# Shaping an antibody against CutA1

The target is CutA1 divalent ion tolerance protein: MTDIVIAQTTVDDEDQAMALARGAVESKLAAGAHIDAPFTAVYWWKSEIETAREWRISYMTTVARLPELEAWVSERHSYEVPQWVTLPVTGGSGAYLSWVVEETTKL

The starting antibody Fv, numbered sequentially along each chain, is: VH: QVQLVQSGAEVKKPGASVKVSCKASGYTFTLYRLNWMRQAPGQGLEWMGWIFPGNGRTTYADKFQGRVTFTLDTSISTAYMELSRLRSDDTAVYYCARPDPDSPIAGLLKWGQGTLVTVSS VL: DVVMTQSPLSLPVTLGQPASISCRSSQSLLSSYGARYLHWYLQKPGQSPQLLIYLASNRAWGVPDRFSGSGSGTDFTLKISRVEAEDVGVYYCMQSLNGRSTFGQGTKLEIK

Computed backbone of the complex, before any changes:
């Protein structure tokens, strides 16, 4: 088990995806961010099944920075309660893991 | 550089509506929430809700649901708060505020100067 | 909505002495990821509010280190280690959990 996590959210606008990805990296809240190609989301909303085109953002960050990243994304998100989930990173190359820690250190 | 400039003071009668503007500059207006608060004279702050200018999505505090409407004119980077069926206890200074676009700081870092709305008969 | 309760509501303090303000919420403000959705604002006389502390314990830029925040869950504290004349004003806590916000009633800090 490492100190690294992948945090994920989704948005329905590509420009917003870029803003949330770049802003988090520029703020040192994440070492990097991946924006996936758009995908079809299917989910329940107001008692109906909805279909939407969305973009997923995956942040490479640390357990230490995760609370600030969550809050930062949440208050800038277009959804009142956005999707926010985390995936633990159970291992990785030493160089990569060290880079994630270095690029998320507060300065 | 980021500025939120609000419209001037207004005097209204009970039952009327008021529309307060908040003009934004120094950042990409459509990419960040704009929050609205108010403060009655001698009293504390109340959060009224927010609008996301990029798609017009809004969240209203329960107290104001049904009486408040947030709108936009994105061509001039301006947000509006309209409060209808005014009562004397709606007399307050109304503020717009937002998070800082260029920092890791959470919370409402940038505030407008406030707009006094007086409701009297 | 989440109810925020501040105490004291009035806080006369001798210049140079410490001050402490309490804020309690009706629900936990701690996310499952460790975020504490509690912020502190100061409104100086005649001014718009200014952010002092975000996420319970982080100072906003330009805020002196005599200001500190602590707490978790439902109980939070703002401390001023040595009150200065410029600290006069009304202090508000604000929660921002789940995309909605609520302010406390405010604490008026005065130099006695």
């Amino acid at each position: 088990m490492t100190d690294i996590v992948i945090a994920q959210t989704t948005v329905d606008d590509e420009d917003q995806a870029m803003a949330l990805a770049r802003g988090a990296v520029e703020s040192k809240l994440a070492a990097g961010a991946h924006i996936d190609a758009p995908f079809t989301a299917v989910y329940w909303w107001k008692s109906e099944i909805e279909t939407a085109r969305e973009w997923r953002i995956s942040y490479m960050t640390t357990v230490a920075r995760l609370p600030e990243l969550e809050a930062w994304v949440s208050e800038r998100h277009s959804y009142e309660v956005p999707q926010w989930v985390t995936l633990p990173v159970t291992g990785g190359s030493g160089a990569y893991l060290s880079w994630v820690v270095e690029e998320t250190t507060k300065l | 550089q980021v500025q939120l400039v609000q419209s001037g003071a207004e005097v209204k009668k009970p039952g009327a509506s008021v529309k307060v503007s908040c003009k934004a500059s120094g950042y990409t207006f459509t990419l960040y929430r704009l929050n609205w608060m108010r403060q009655a004279p001698g009293q504390g702050l109340e959060w009224m809700g927010w609008i996301f200018p990029g798609n017009g999505r809004t969240t209203y505090a329960d107290k104001f649901q049904g009486r408040v409407t947030f709108t936009l004119d994105t061509s001039i980077s301006t947000a509006y708060m309209e409060l209808s069926r005014l009562r004397s206890d709606d007399t307050a200074v109304y503020y717009c505020a937002r998070p800082d676009p260029d920092s890791p700081i959470a919370g409402l870092l940038k505030w407008g100067q406030g707009t006094l709305v007086t409701v009297s008969s | 909505d989440v109810v925020m309760t501040q105490s004291p509501l009035s806080l006369p303090v001798t210049l140079g002495q410490p001050a402490s303000i309490s804020c309690r919420s009706s629900q936990s403000l701690l996310s499952s990821y460790g975020a504490r959705y509690l912020h502190w604002y100061l409104q100086k006389p005649g001014q718009s509010p200014q952010l002092l502390i975000y996420l319970a314990s982080n100072r906003a830029w330009g805020v002196p280190d005599r200001f500190s925040g602590s707490g978790s869950g439902t109980d939070f504290t703002l401390k001023i280690s040595r009150v200065e004349a410029e600290d006069v004003g009304v202090y508000y806590c604000m929660q921002s959990l789940n995309g909605r916000s609520t302010f406390g009633q405010g604490t008026k800090l005065e130099i006695k």

Every structure and every effect on binding described here comes from computation, with no experiment behind it.

## The light chain and CDR-H3 along the target helix

Our first step examines L:Y33->T, in CDR-L1, and binding is predicted to be enhanced. (L: and H: mark the light and heavy chains; target residues have no prefix.) The tyrosine lies against L66, E70, W84 and T86 and hydrogen-bonds to the W84 backbone. Threonine keeps only L66 and E70, but now both it and L:Y37 hydrogen-bond to E70. Satisfying that carboxylate seems to matter more than the ring's reach. This becomes the parent sequence, the design we build on.

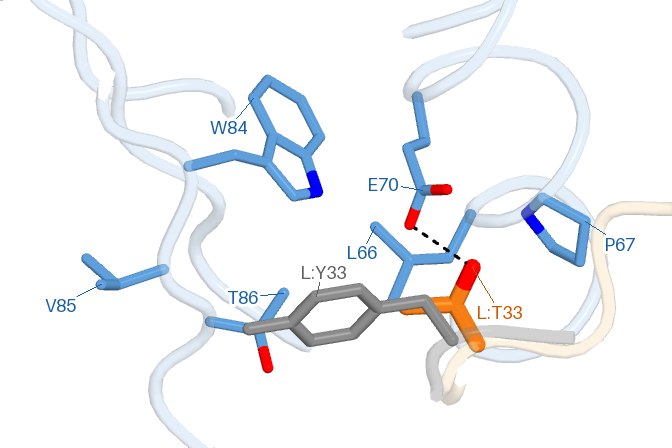
L:Y33->T beside L66, E70, W84 and T86, with the old side chain gray, the new one orange and target residues blue. The close-ups each come from a single predicted structure, whose polar contacts are dashed; the discussion ignores those that don't recur across predictions.

Following H:P99->K and H:A106->R, both in CDR-H3, the antibody is expected to bind more weakly. Lysine forms a salt bridge with E75 but leaves R76, and arginine finds no lasting partner. The loop also loses backbone hydrogen bonds to W72, E75 and R76, which suggests that added charge cannot pay for a disturbed loop. We keep neither substitution.

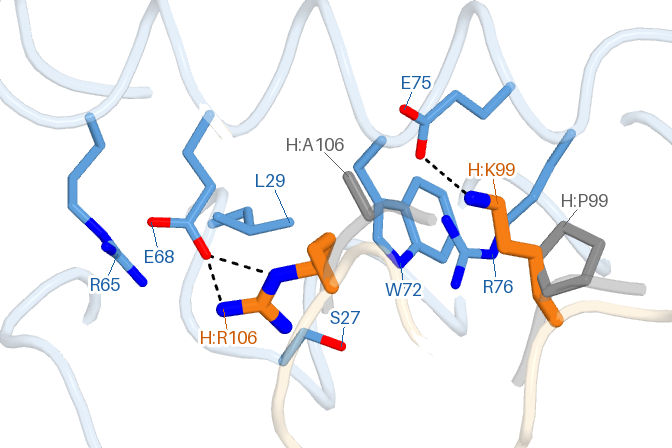
H:P99->K and H:A106->R, shown with W72, E75 and R76.

The modelled effect of H:F29->D and H:L31->N in CDR-H1, together with L:Y37->F in CDR-L1, is positive. Neither residue at heavy position 29 holds onto the target. H:N31 rests on Q16 and A19, where leucine meets D15 and A19, and an amide may suit this partly polar patch. L:F37 gives up the hydrogen bond to E70 but lays its ring against E70 and A71. This step cannot divide the credit, and all three enter the parent sequence.

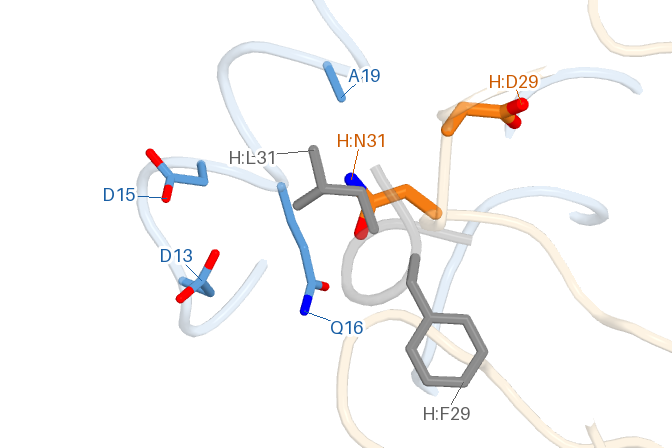
H:L31->N and H:F29->D, shown with D15, Q16 and A19.

## Around the acidic residues E70, E75 and E80

Next come H:P99->L and H:S103->K in CDR-H3, with L:R100->N in CDR-L3. Honestly, this mutant looks like a step backward in the prediction. Leucine keeps proline's partners, lysine finds no stable hold, and asparagine loses the salt bridge to E80. H:I105 gains contacts, but H:R33 loses some with E75 and E80, and the losses may weigh more. The parent sequence stands.

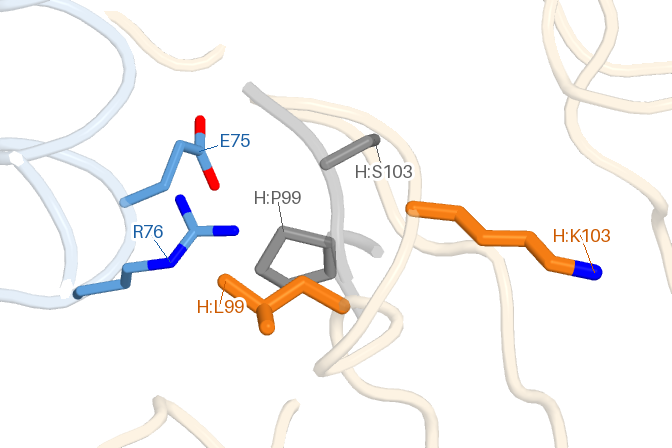
H:P99->L and H:S103->K, shown with E75 and R76.

Here we examine L:S31->T in CDR-L1, and computed binding is essentially unaffected. Either hydroxyl hydrogen-bonds to E70. Threonine also leans against that glutamate, apparently to little benefit, so serine stays.

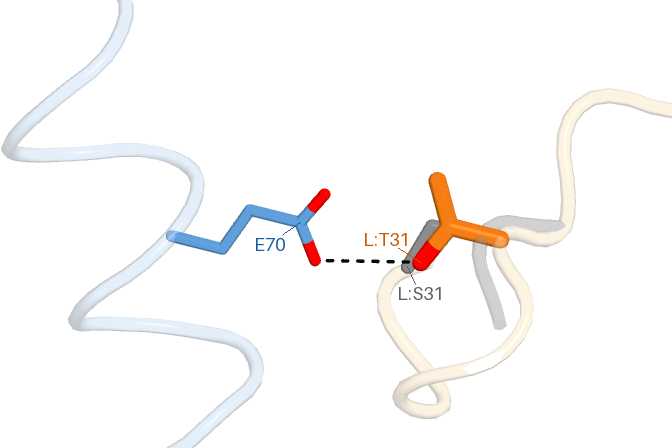
L:S31->T beside E70.

Following L:R100->F, the antibody is predicted to bind about as strongly as before. The ring still rests on E80, though the salt bridge is gone and both H:R33 and H:T59 lose some contact there. So the bridge appears dispensable, at least when a large side chain takes its place. We retain arginine.

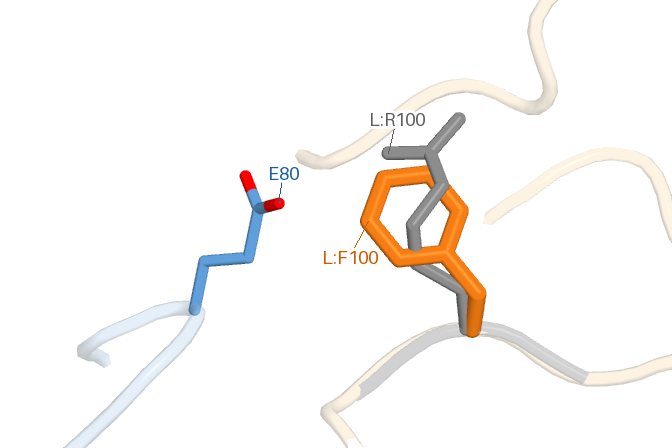
L:R100->F beside E80.

The computed effect of L:G34->A and L:F37->M in CDR-L1, plus L:N98->P in CDR-L3, is neutral. Alanine loses a faint contact with P67, methionine keeps A71 but not E70, and proline only grazes the target. Elsewhere, L:G99 gains a backbone hydrogen bond with E80 while H:R57 slips off Y79. Gains and losses may simply cancel, and nothing is carried forward.

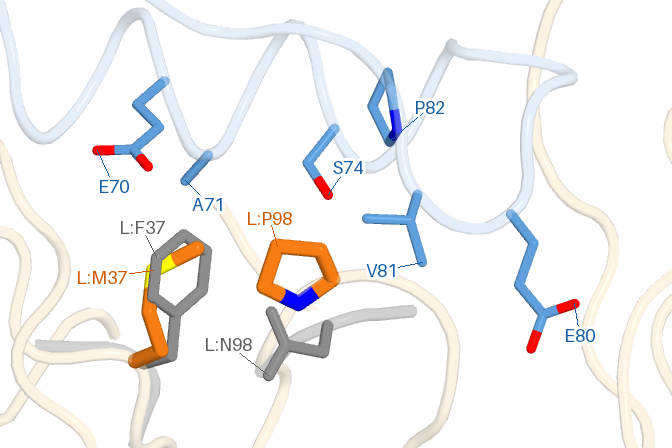
L:F37->M and L:N98->P, shown with E70, A71, S74, E80 and V81.

Now take H:P104->D in CDR-H3 with L:G99->L in CDR-L3. Honestly, the modelled mutant looks like a large step backward. Aspartate leaves S27 and forms a salt bridge with R65, but sits near the similarly charged E68. Leucine reaches S74 and P82, while H:R33, H:W50 and H:T59 lose contacts with E80. Repulsion or crowding could be responsible, and we drop both substitutions.

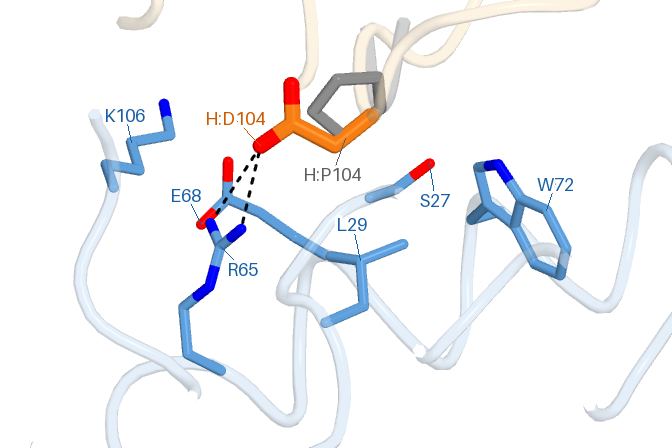
H:P104->D among S27, L29, R65 and E68.

Here we examine H:R33->D in CDR-H1, along with L:S31->N and L:R100->Y. Predicted binding is sharply diminished. The antibody cannot be placed reliably on the target, so we have only the old contacts to reason from. H:R33 hydrogen-bonds to the backbone of S74, H77, Y79 and E80. Aspartate is short, cannot donate such bonds, and brings negative charge to an acidic surface. That makes it the likeliest cause, although the light-chain substitutions also alter partners of E70 and E80. None is kept.

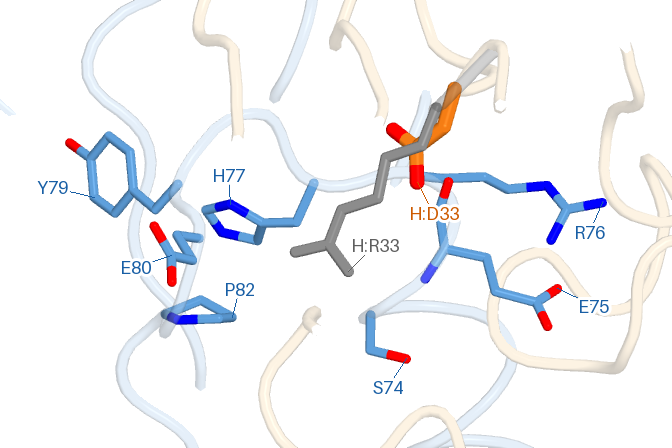
H:R33->D, with the variant laid onto the earlier design's pose, near S74, E75, H77, Y79 and E80.

Following H:W50->N in CDR-H2, L:A35->K in CDR-L1 and L:R100->N, the antibody is expected to bind far more weakly. Again, no trustworthy arrangement of the complex emerges. In the parent sequence, H:W50 and L:R100 both press against E80, and L:A35 sits against P67. Stripping bulk from around E80, or forcing it in beside P67, might explain the result. We set these aside.

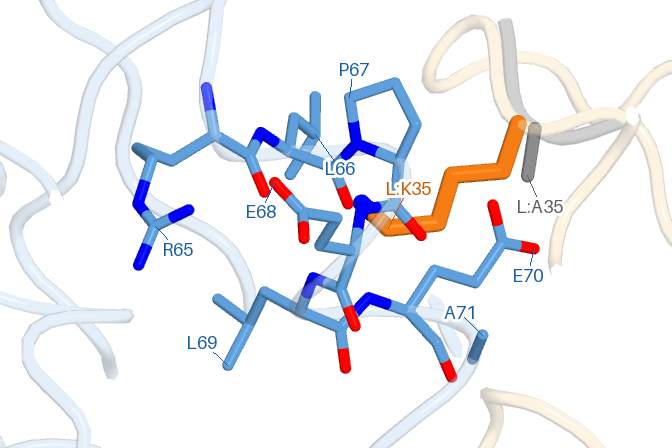
L:A35->K, with the variant laid onto the earlier design's pose, near L66, P67 and E68.

## The patches at A71 and Q16

The predicted effect of H:G54->S in CDR-H2 and H:A106->P in CDR-H3 is positive. Serine just brushes Q16, and proline settles onto A71, which alanine only skims. L:Y54 and L:L55 gain contact with E68 and P67 respectively, although H:P104 leaves L29. Proline may stiffen the loop in a useful shape, but its contribution is not isolated. Both substitutions join the parent sequence.

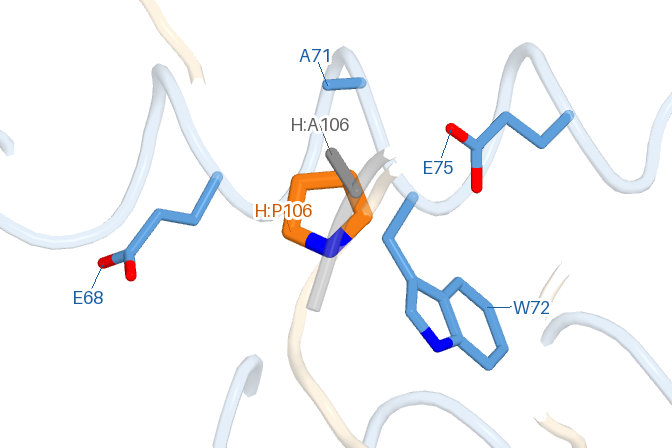
H:A106->P, shown with E68, A71, W72 and E75.

Consider L:F37->T with the framework substitution L:Y54->K. Honestly, this looks like a major setback for computed binding. Threonine, probably too short, loses the ring's contacts with E70 and A71. Lysine replaces tyrosine's hydrogen bond and packing at E68 with a salt bridge, but approaches the positive K106. H:P99 and H:D100 also let go of R76. We keep both aromatic residues.

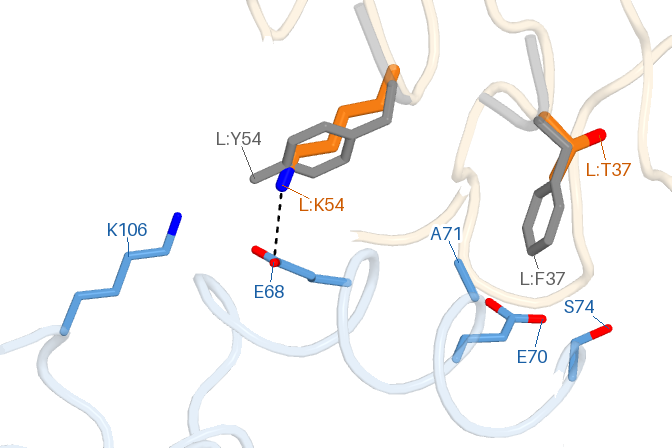
L:Y54->K and L:F37->T, shown with E68, E70, A71 and K106.

Here we examine the reversion H:N31->L on its own, and predicted binding is diminished. Asparagine rests on A19, whereas leucine rests on Q16. That exchange explains little, but the step does isolate a preference for asparagine in this background, perhaps because the site is partly exposed to water. Asparagine stays.

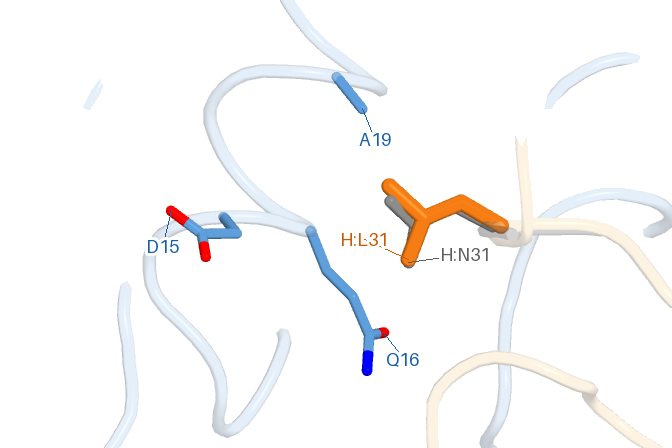
H:N31->L beside D15, Q16 and A19.

## The contacts at E68 and R76

Following H:R57->K in CDR-H2, H:P104->Y in CDR-H3 and L:L55->F in CDR-L2, the modelled antibody binds far more weakly. Lysine preserves the salt bridge to D12 but loses the S78 hydrogen bond and contact with Y79. Tyrosine adds L29, and phenylalanine keeps leucine's partners. Yet L:Y54 comes away from E68 and H:P99 from R76, so the larger rings may be displacing their neighbours. The parent sequence is unchanged.

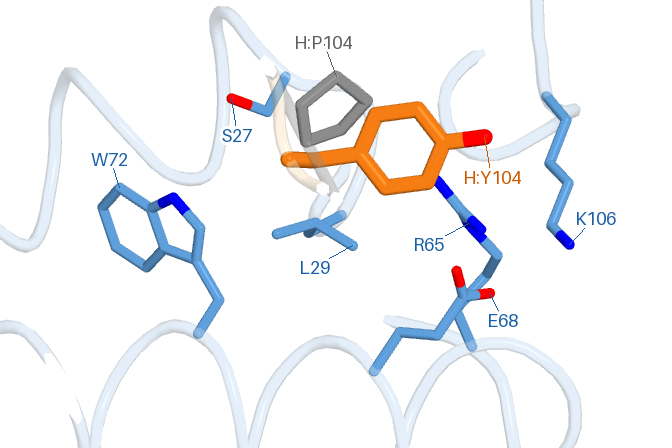
H:P104->Y among S27, L29, E68 and W72.

The expected effect of L:S31->H, L:L55->W and L:R100->K, spread across the light-chain loops, is strongly negative. Histidine still hydrogen-bonds to E70, but lysine hardly reaches E80. Tryptophan touches only A71, where leucine also covers P67 and E68. Once more L:Y54 loses E68 and H:P99 loses R76, hinting that a ring at light position 55 fits poorly. We adopt none of these.

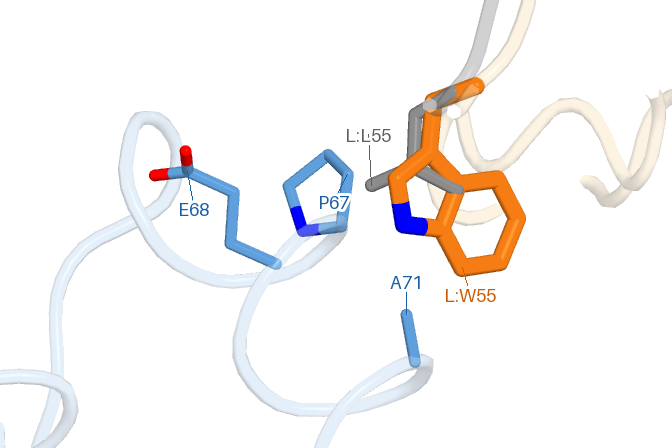
L:L55->W beside P67, E68 and A71.

Now take H:Y32->W in CDR-H1 with H:D100->N in CDR-H3. Honestly, the prediction looks like a step backward. Either ring only brushes E75 and R76, the backbone hydrogen bond to R76 survives, and H:P104 even regains L29. The contacts do not explain this result, though removing a negative charge near R76 might matter. Both substitutions are discarded.

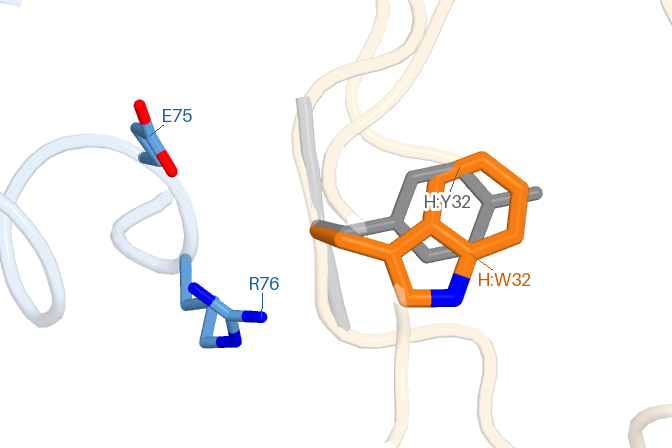
H:Y32->W, shown with E75 and R76.

## The whole interface

The best design carries L:Y33->T, L:Y37->F, H:F29->D, H:L31->N, H:G54->S and H:A106->P, and is predicted to bind far better than the starting antibody.

Its sequence is: VH: QVQLVQSGAEVKKPGASVKVSCKASGYTDTNYRLNWMRQAPGQGLEWMGWIFPSNGRTTYADKFQGRVTFTLDTSISTAYMELSRLRSDDTAVYYCARPDPDSPIPGLLKWGQGTLVTVSS VL: DVVMTQSPLSLPVTLGQPASISCRSSQSLLSSTGARFLHWYLQKPGQSPQLLIYLASNRAWGVPDRFSGSGSGTDFTLKISRVEAEDVGVYYCMQSLNGRSTFGQGTKLEIK

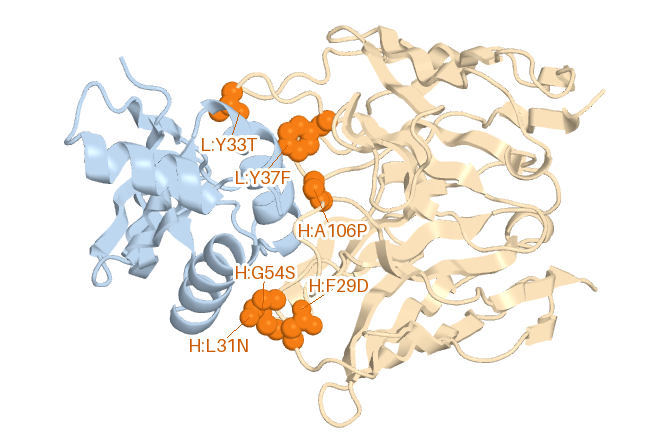
The final complex, with the target pale blue, the antibody pale orange and side chains that differ from the start as orange spheres.

So what does CutA1 want? On the heavy chain, the predictions favor keeping H:R33, a long hydrogen-bond donor, against the backbone between S74 and E80. Around it, the aromatic H:W50 and H:F52 cover the target loop, H:T59 bonds to E80, and H:R57 links D12 with S78. They also favor the polar H:N31 over leucine, and a proline-rich CDR-H3, with H:P99, H:P104 and H:P106, whose backbone bonds to E75 and R76.

On the light chain, they favor small hydroxyl side chains at positions 31 and 33 for E70, and a sizeable hydrophobic residue at 37 for A71. L:Y54 suits E68, while L:A35 and L:L55 suit P67. Light position 100 accepts arginine or phenylalanine against E80.

What to avoid is less certain, because those substitutions come in groups. The predictions argue against an acid at heavy position 33, stripping bulk from around E80, rings at light position 55, and replacing H:P99 or H:P104. They also caution against chasing salt bridges: each new one here comes with lost contacts elsewhere and weaker predicted binding.